The target is arylmalonate decarboxylase, an enzyme from Bordetella bronchiseptica. The site is a mostly helical patch of its surface, and the binder is a 76-residue miniprotein.

Target sequence: MQQASTPTIGMIVPPAAGLVPADGARLYPDLPFIASGLGLGSVTPEGYDAVIESVVDHARRLQKQGAAVVSLMGTSLSFYRGAAFNAALTVAMREATGLPCTTMSTAVLNGLRALGVRRVALATAYIDDVNERLAAFLAEESLVPTGCRSLGITGVEAMARVDTATLVDLCVRAFEAAPDSDGILLSCGGLLTLDAIPEVERRLGVPVVSSSPAGFWDAVRLAGGGAKARPGYGRLFDES

Starting binder: SEEEDENRLKRGDLILKTFIYLVSKVNNGKKPTDKDMDDFYKKYGPKYLKGSDDPAVKAAFRRLWDNLYRRIKARQ

Modelled complex:
Amino acid sequence: MQQASTPTIGMIVPPAAGLVPADGARLYPDLPFIASGLGLGSVTPEGYDAVIESVVDHARRLQKQGAAVVSLMGTSLSFYRGAAFNAALTVAMREATGLPCTTMSTAVLNGLRALGVRRVALATAYIDDVNERLAAFLAEESLVPTGCRSLGITGVEAMARVDTATLVDLCVRAFEAAPDSDGILLSCGGLLTLDAIPEVERRLGVPVVSSSPAGFWDAVRLAGGGAKARPGYGRLFDES
Amino acid sequence: SEEEDENRLKRGDLILKTFIYLVSKVNNGKKPTDKDMDDFYKKYGPKYLKGSDDPAVKAAFRRLWDNLYRRIKARQ
């Protein structure tokens, strides 16, 4: 018998350690998250190919642990083969688990659309091959990527070492190259972006959607409980 | 049941394997043939589908295969 309790949200995460990203505790301290780790070796198409077939197994592990929804918490993992592949990942996870499922790429799209962003400046951690795939994915989804500034990182662990000042500078440079942009996408789930988002929004006056925060936002929405994030982490949470 | 859960996992795995195979064919400029489907099914059907010898099960897989191919083409 299901009580009126908070649904457990399952997250498939790139690092092998399988830890819930720290953003969850900051955004939604009262919600139960669980995680399963893919063991992504590098942030490249070759690295993605090495782990992508195990996604369904990880979704089932989370279902057996009591997840009520499953999110693939990897942006490039879900967009790197295009929009049809992102949809196929969702279908495969849903078929295997019987649960509502989403991906971090879908979360980013939902976040951008909720904030009315059509022309989006790209600030990413990725190498250019991955940046090109992101731009193509967004274009398939009727968004307009206006340009890209990136860090060119392939190391999974290196993502978490990028400091807030670097992320703010990256976003500012991406926006200044295309100042008619409606918003900014700060992309890669391994980046620790929560402190950067409100600072960039304050400086530039446009919304920022970031991969991991959007992933949490979307998964919580999918769970259907009406939970709200703590305030102060940007327009996605404060206005939507 | 545990058996229903196992079958569900296997179907999810097969969907993803099938989609990856079909995307690779299309990206190489090829249309998947009936022989491609038959070879794929012979290789993976017994492992992933309960009752894979049943013609009705193979027919259901053929419909999945065609549906996935159509989705890939619609997005190009």

All structures here are computer-generated, and all outcomes are predicted from them rather than measured.

## Round 1: Gly12 to alanine

Problem: The starting binder has no reliable pose, so its contacts are unknown. Does alanine in place of Gly12, in its first helix, weaken binding?

Solution: Yes, slightly, by prediction. The pose remains too uncertain to say why, and the start stays as the working design.

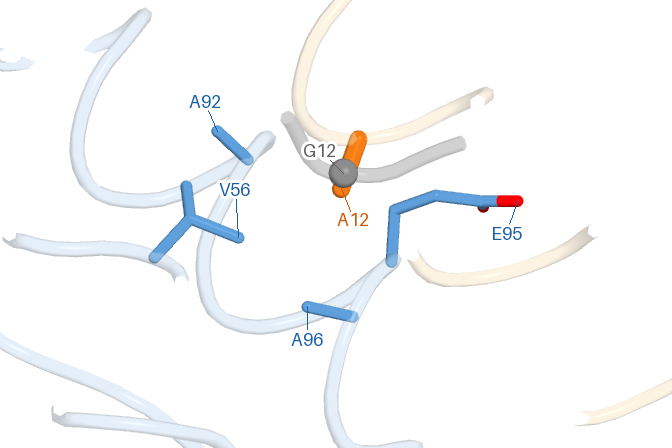
Alanine (orange) in place of Gly12 (gray), with target Val56, Ala92, Glu95 and Ala96 in blue. Dashes in these pictures mark polar contacts in a single prediction; a bond that most other predictions lack is treated as absent in the text.

## Round 2: Arg8 to histidine

Problem: Would histidine in place of Arg8, a first-helix residue with no known partner, make the binder better?

Solution: Probably not; it looks unchanged and still lacks a dependable pose. Arginine stays.

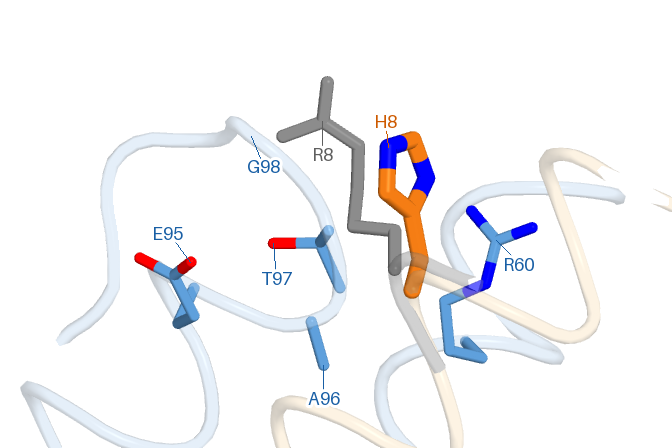
Histidine in place of Arg8, with target Arg60, Glu95 and Ala96.

## Round 3: Arg8 to lysine

Problem: What is the verdict on lysine in place of the binder's Arg8, which preserves the positive charge?

Solution: Neutral, as modelled. The binder's placement is still unsettled, and the swap is dropped.

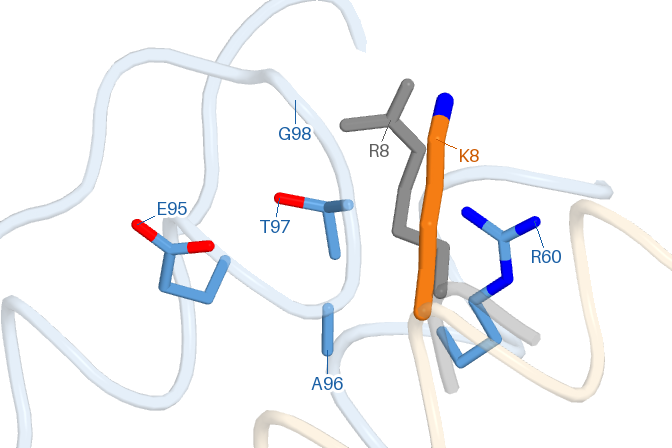
Lysine in place of Arg8, with target Arg60, Glu95 and Ala96.

## Round 4: Ile20 to glutamate

Problem: Glutamate in place of Ile20 puts a charge at a hydrophobic first-helix position whose contacts are unknown. Does binding suffer?

Solution: No, predicted binding is comparable. Neither version docks convincingly, so this says little about the position. Isoleucine stays.

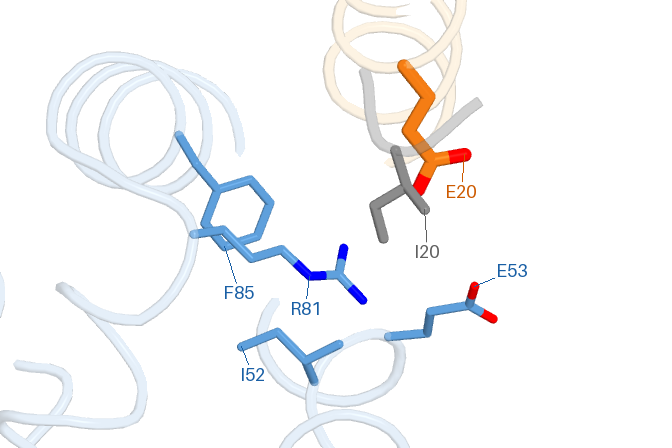
Glutamate in place of Ile20, with target Glu53, Arg81 and Phe85.

## Round 5: Gly12 to tryptophan

Problem: Would tryptophan in place of Gly12, which has no established contacts, improve the binder?

Solution: Probably not; it looks worse, again without a trustworthy pose. Since alanine also loses ground, there may be little room for a side chain here. Glycine stays.

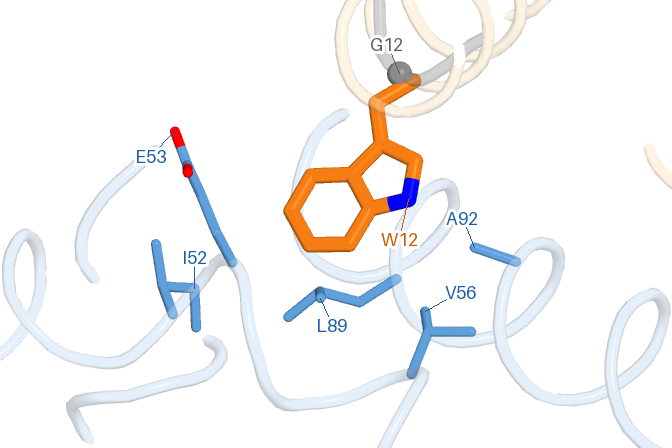
Tryptophan in place of Gly12, with the old binder laid onto the new pose and target Val56, Leu89 and Ala92 shown.

## Round 6: Val23 to glutamate

Problem: Farther along the binder's first helix, Val23 has no assignable partner. What is the verdict on glutamate in its place?

Solution: Strongly beneficial, by prediction. The binder now takes a defined pose in which Glu23 forms a salt bridge with Arg81, in a target loop. This charge pair, impossible for valine, likely anchors the helix. The swap joins the working design.

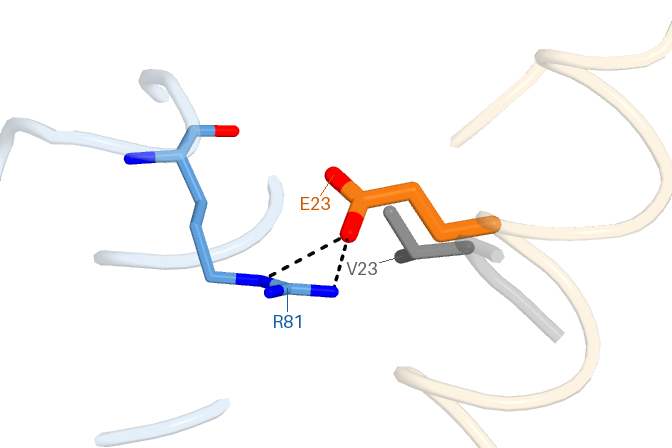
Glutamate in place of Val23, with target Arg81.

## Round 7: Ile20 to phenylalanine

Problem: The binder's Ile20 now rests against target Glu53 and Phe85. Is it true that phenylalanine in its place weakens binding?

Solution: No, predicted binding is far stronger, and the swap is kept. Phe20 retains those partners and also reaches target Arg81. The broad aromatic ring probably covers this surface more fully than isoleucine.

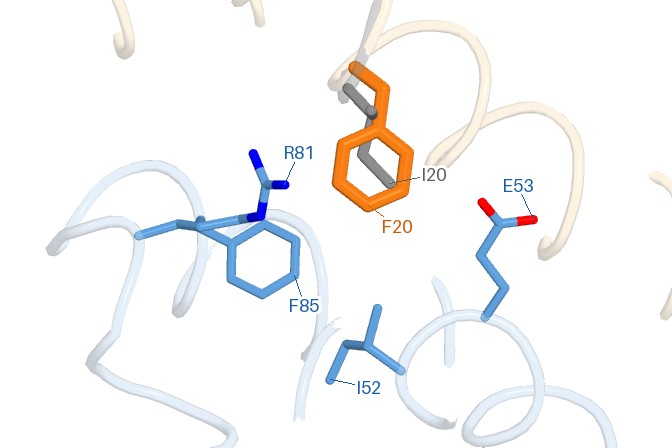
Phenylalanine in place of Ile20, with target Glu53, Arg81 and Phe85.

## Round 8: Arg8 to valine

Problem: In the working design, Arg8 lies against target Ala96. Would valine in its place help?

Solution: Probably not; it looks far worse, so arginine stays. Val8 still meets Ala96, but elsewhere binder Arg11 loses target Glu95 and binder Leu16 loses target Val56, while other packing appears. Valine's branched side chain suits helices poorly and may shift this one. The neutral histidine and lysine swaps predate a defined pose, making them weak comparisons.

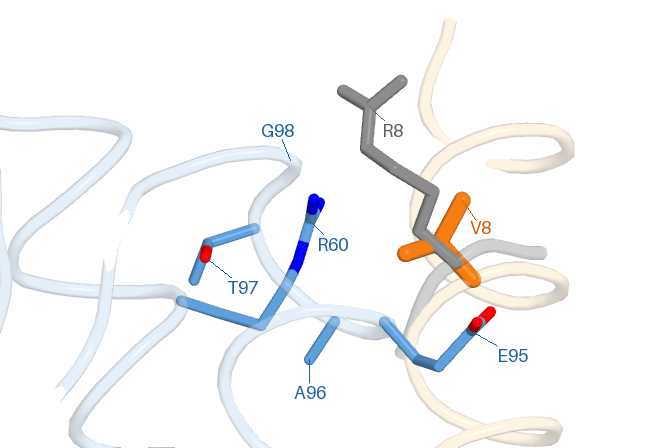
Valine in place of Arg8, with target Arg60, Glu95 and Ala96.

## Round 9: Glu23 to threonine

Problem: The binder's Glu23 pairs with target Arg81. What is the verdict on threonine in its place?

Solution: Severely detrimental, as modelled, and the pose becomes uncertain again. Like valine, threonine is short and uncharged, which suggests that docking depends on the salt bridge. Glutamate stays.

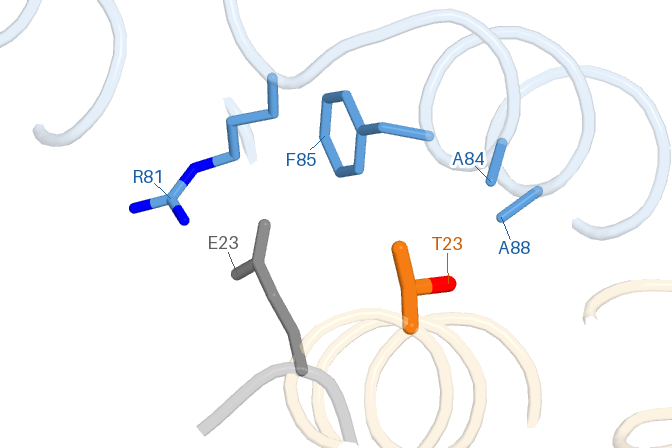
Threonine in place of Glu23, with target Arg81, Ala84 and Phe85.

## Round 10: Ile15 to arginine

Problem: Ile15, in the binder's first helix, nestles against target Val91, Ala92 and Glu95. Does arginine in its place make binding poorer?

Solution: Yes, much poorer by prediction, so isoleucine stays. Arg15 touches target Ala88, Val91 and Ala92 and forms a salt bridge with Glu95, but binder Arg8 and Leu9 lose target Ala96 and Val56, respectively. Pressing a charge onto this nonpolar patch may cost more than the bridge repays.

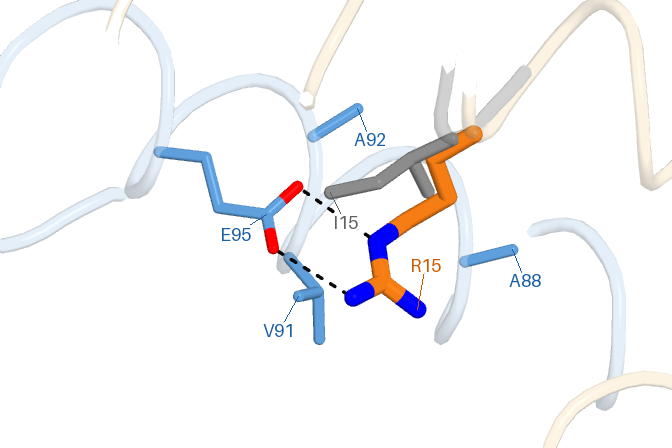
Arginine in place of Ile15, with target Ala88, Val91, Ala92 and Glu95.

## Round 11: Arg75 to asparagine

Problem: Arg75, in the binder's third helix, leans on target Glu140. Would asparagine in its place be an improvement?

Solution: Probably not; it looks unchanged and is not kept. Asn75 touches target Ala84 as well as Glu140, and contacts elsewhere come and go, perhaps cancelling out.

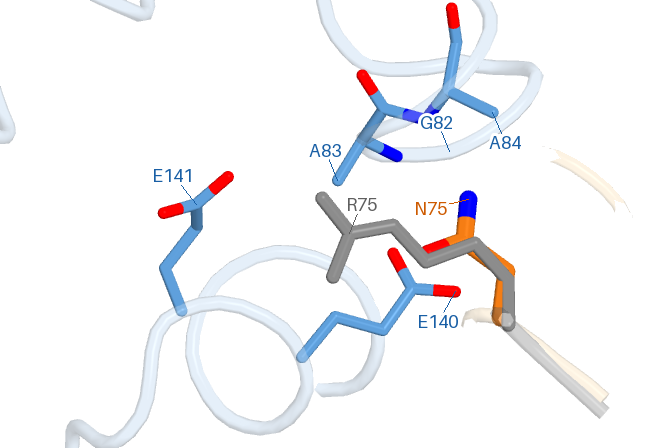
Asparagine in place of Arg75, with target Ala83, Ala84 and Glu140.

## Round 12: Asp13 to glutamine

Problem: Asp13, in the binder's first helix, only grazes target Glu53 and Val56. What is the verdict on glutamine in its place?

Solution: Slightly beneficial, by prediction, and it enters the working design. Gln13 hydrogen-bonds to target Asp57, although binder Arg11 loses contact with target Glu95. A longer, neutral amide plausibly suits this acidic neighborhood better than another negative charge.

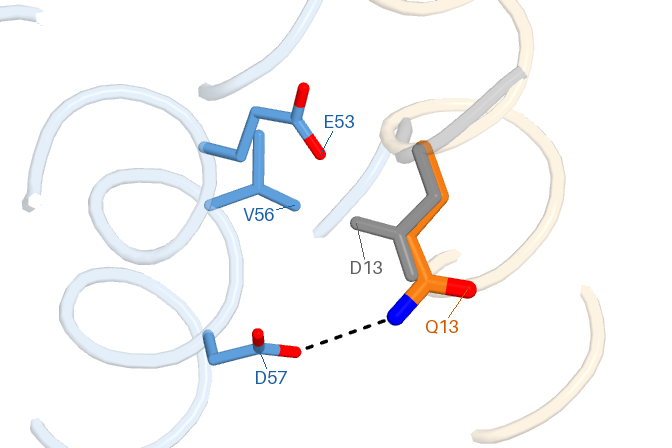
Glutamine in place of Asp13, with target Glu53, Val56 and Asp57.

## Round 13: Leu9 to valine

Problem: Leu9, in the binder's first helix, sits against target Val56 and Arg60. Does valine in its place loosen binding?

Solution: No, computed binding is comparable. The shorter Val9 touches only Arg60, which gains a salt bridge with binder Glu2 and loses a hydrogen bond with binder Asp5. These shifts may offset one another. Leucine stays.

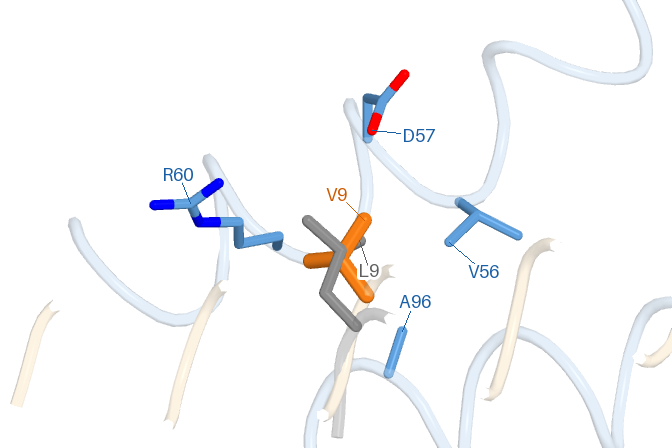
Valine in place of Leu9, with target Val56, Asp57 and Arg60.

## Round 14: Arg75 to glutamine

Problem: The binder's Arg75 touches target Glu140 and now also hydrogen-bonds to the backbone of target Arg81. Would glutamine in its place make the binder better?

Solution: Probably, yes, by a slight predicted margin, and the swap is kept. Gln75 retains Glu140 and hydrogen-bonds instead to the backbone of target Ala83 and Ala84. Being longer than asparagine, glutamine may position its amide better.

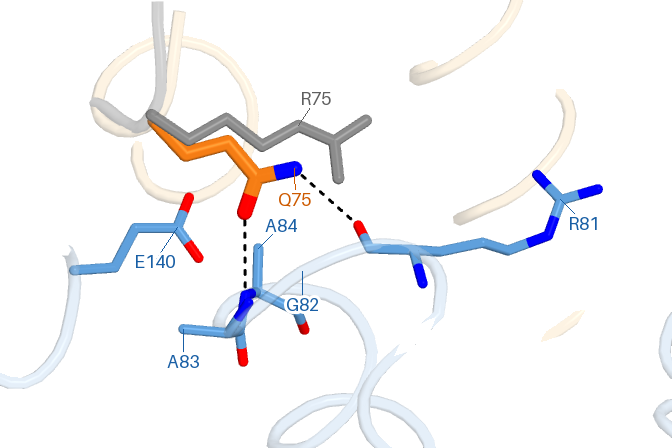
Glutamine in place of Arg75, with target Arg81, Ala83, Ala84 and Glu140.

## What this target wants

The best design carries Gln13, Phe20, Glu23 and Gln75. It has a confidently modelled interface and is predicted to bind far better than the start.

Final binder: SEEEDENRLKRGQLILKTFFYLESKVNNGKKPTDKDMDDFYKKYGPKYLKGSDDPAVKAAFRRLWDNLYRRIKAQQ

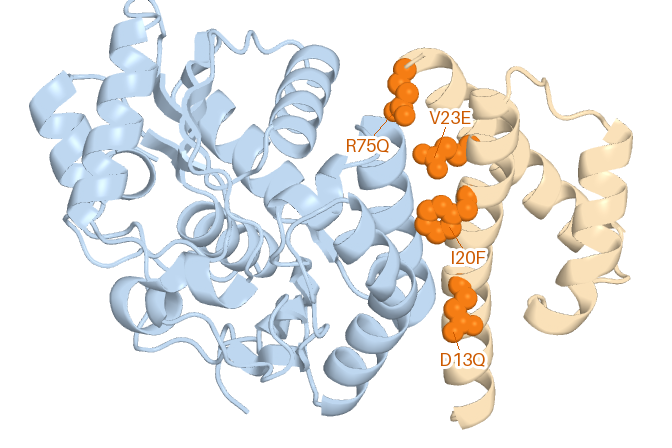
The final complex, with the target pale blue, the binder pale orange and side chains that differ from the start as orange spheres.

The predictions favor a binder whose first helix lays a hydrophobic stripe (Leu9, Ile15, Leu16, Phe19 and Phe20) across the target's helices. The largest gains come from glutamate at binder position 23, paired with target Arg81, and an aromatic ring at 20, against target Arg81 and Phe85. Glutamines at 13 and 75 add small gains, probably through hydrogen bonds. Binder Asp5, Glu6 and Arg11 form modelled salt bridges with target Lys64, Arg60 and Glu95, respectively, though no swap tests them directly.

On the binder, the predictions argue against short, uncharged residues at 23, arginine at 15 and valine at 8. More tentatively, they favor leaving position 12 as glycine.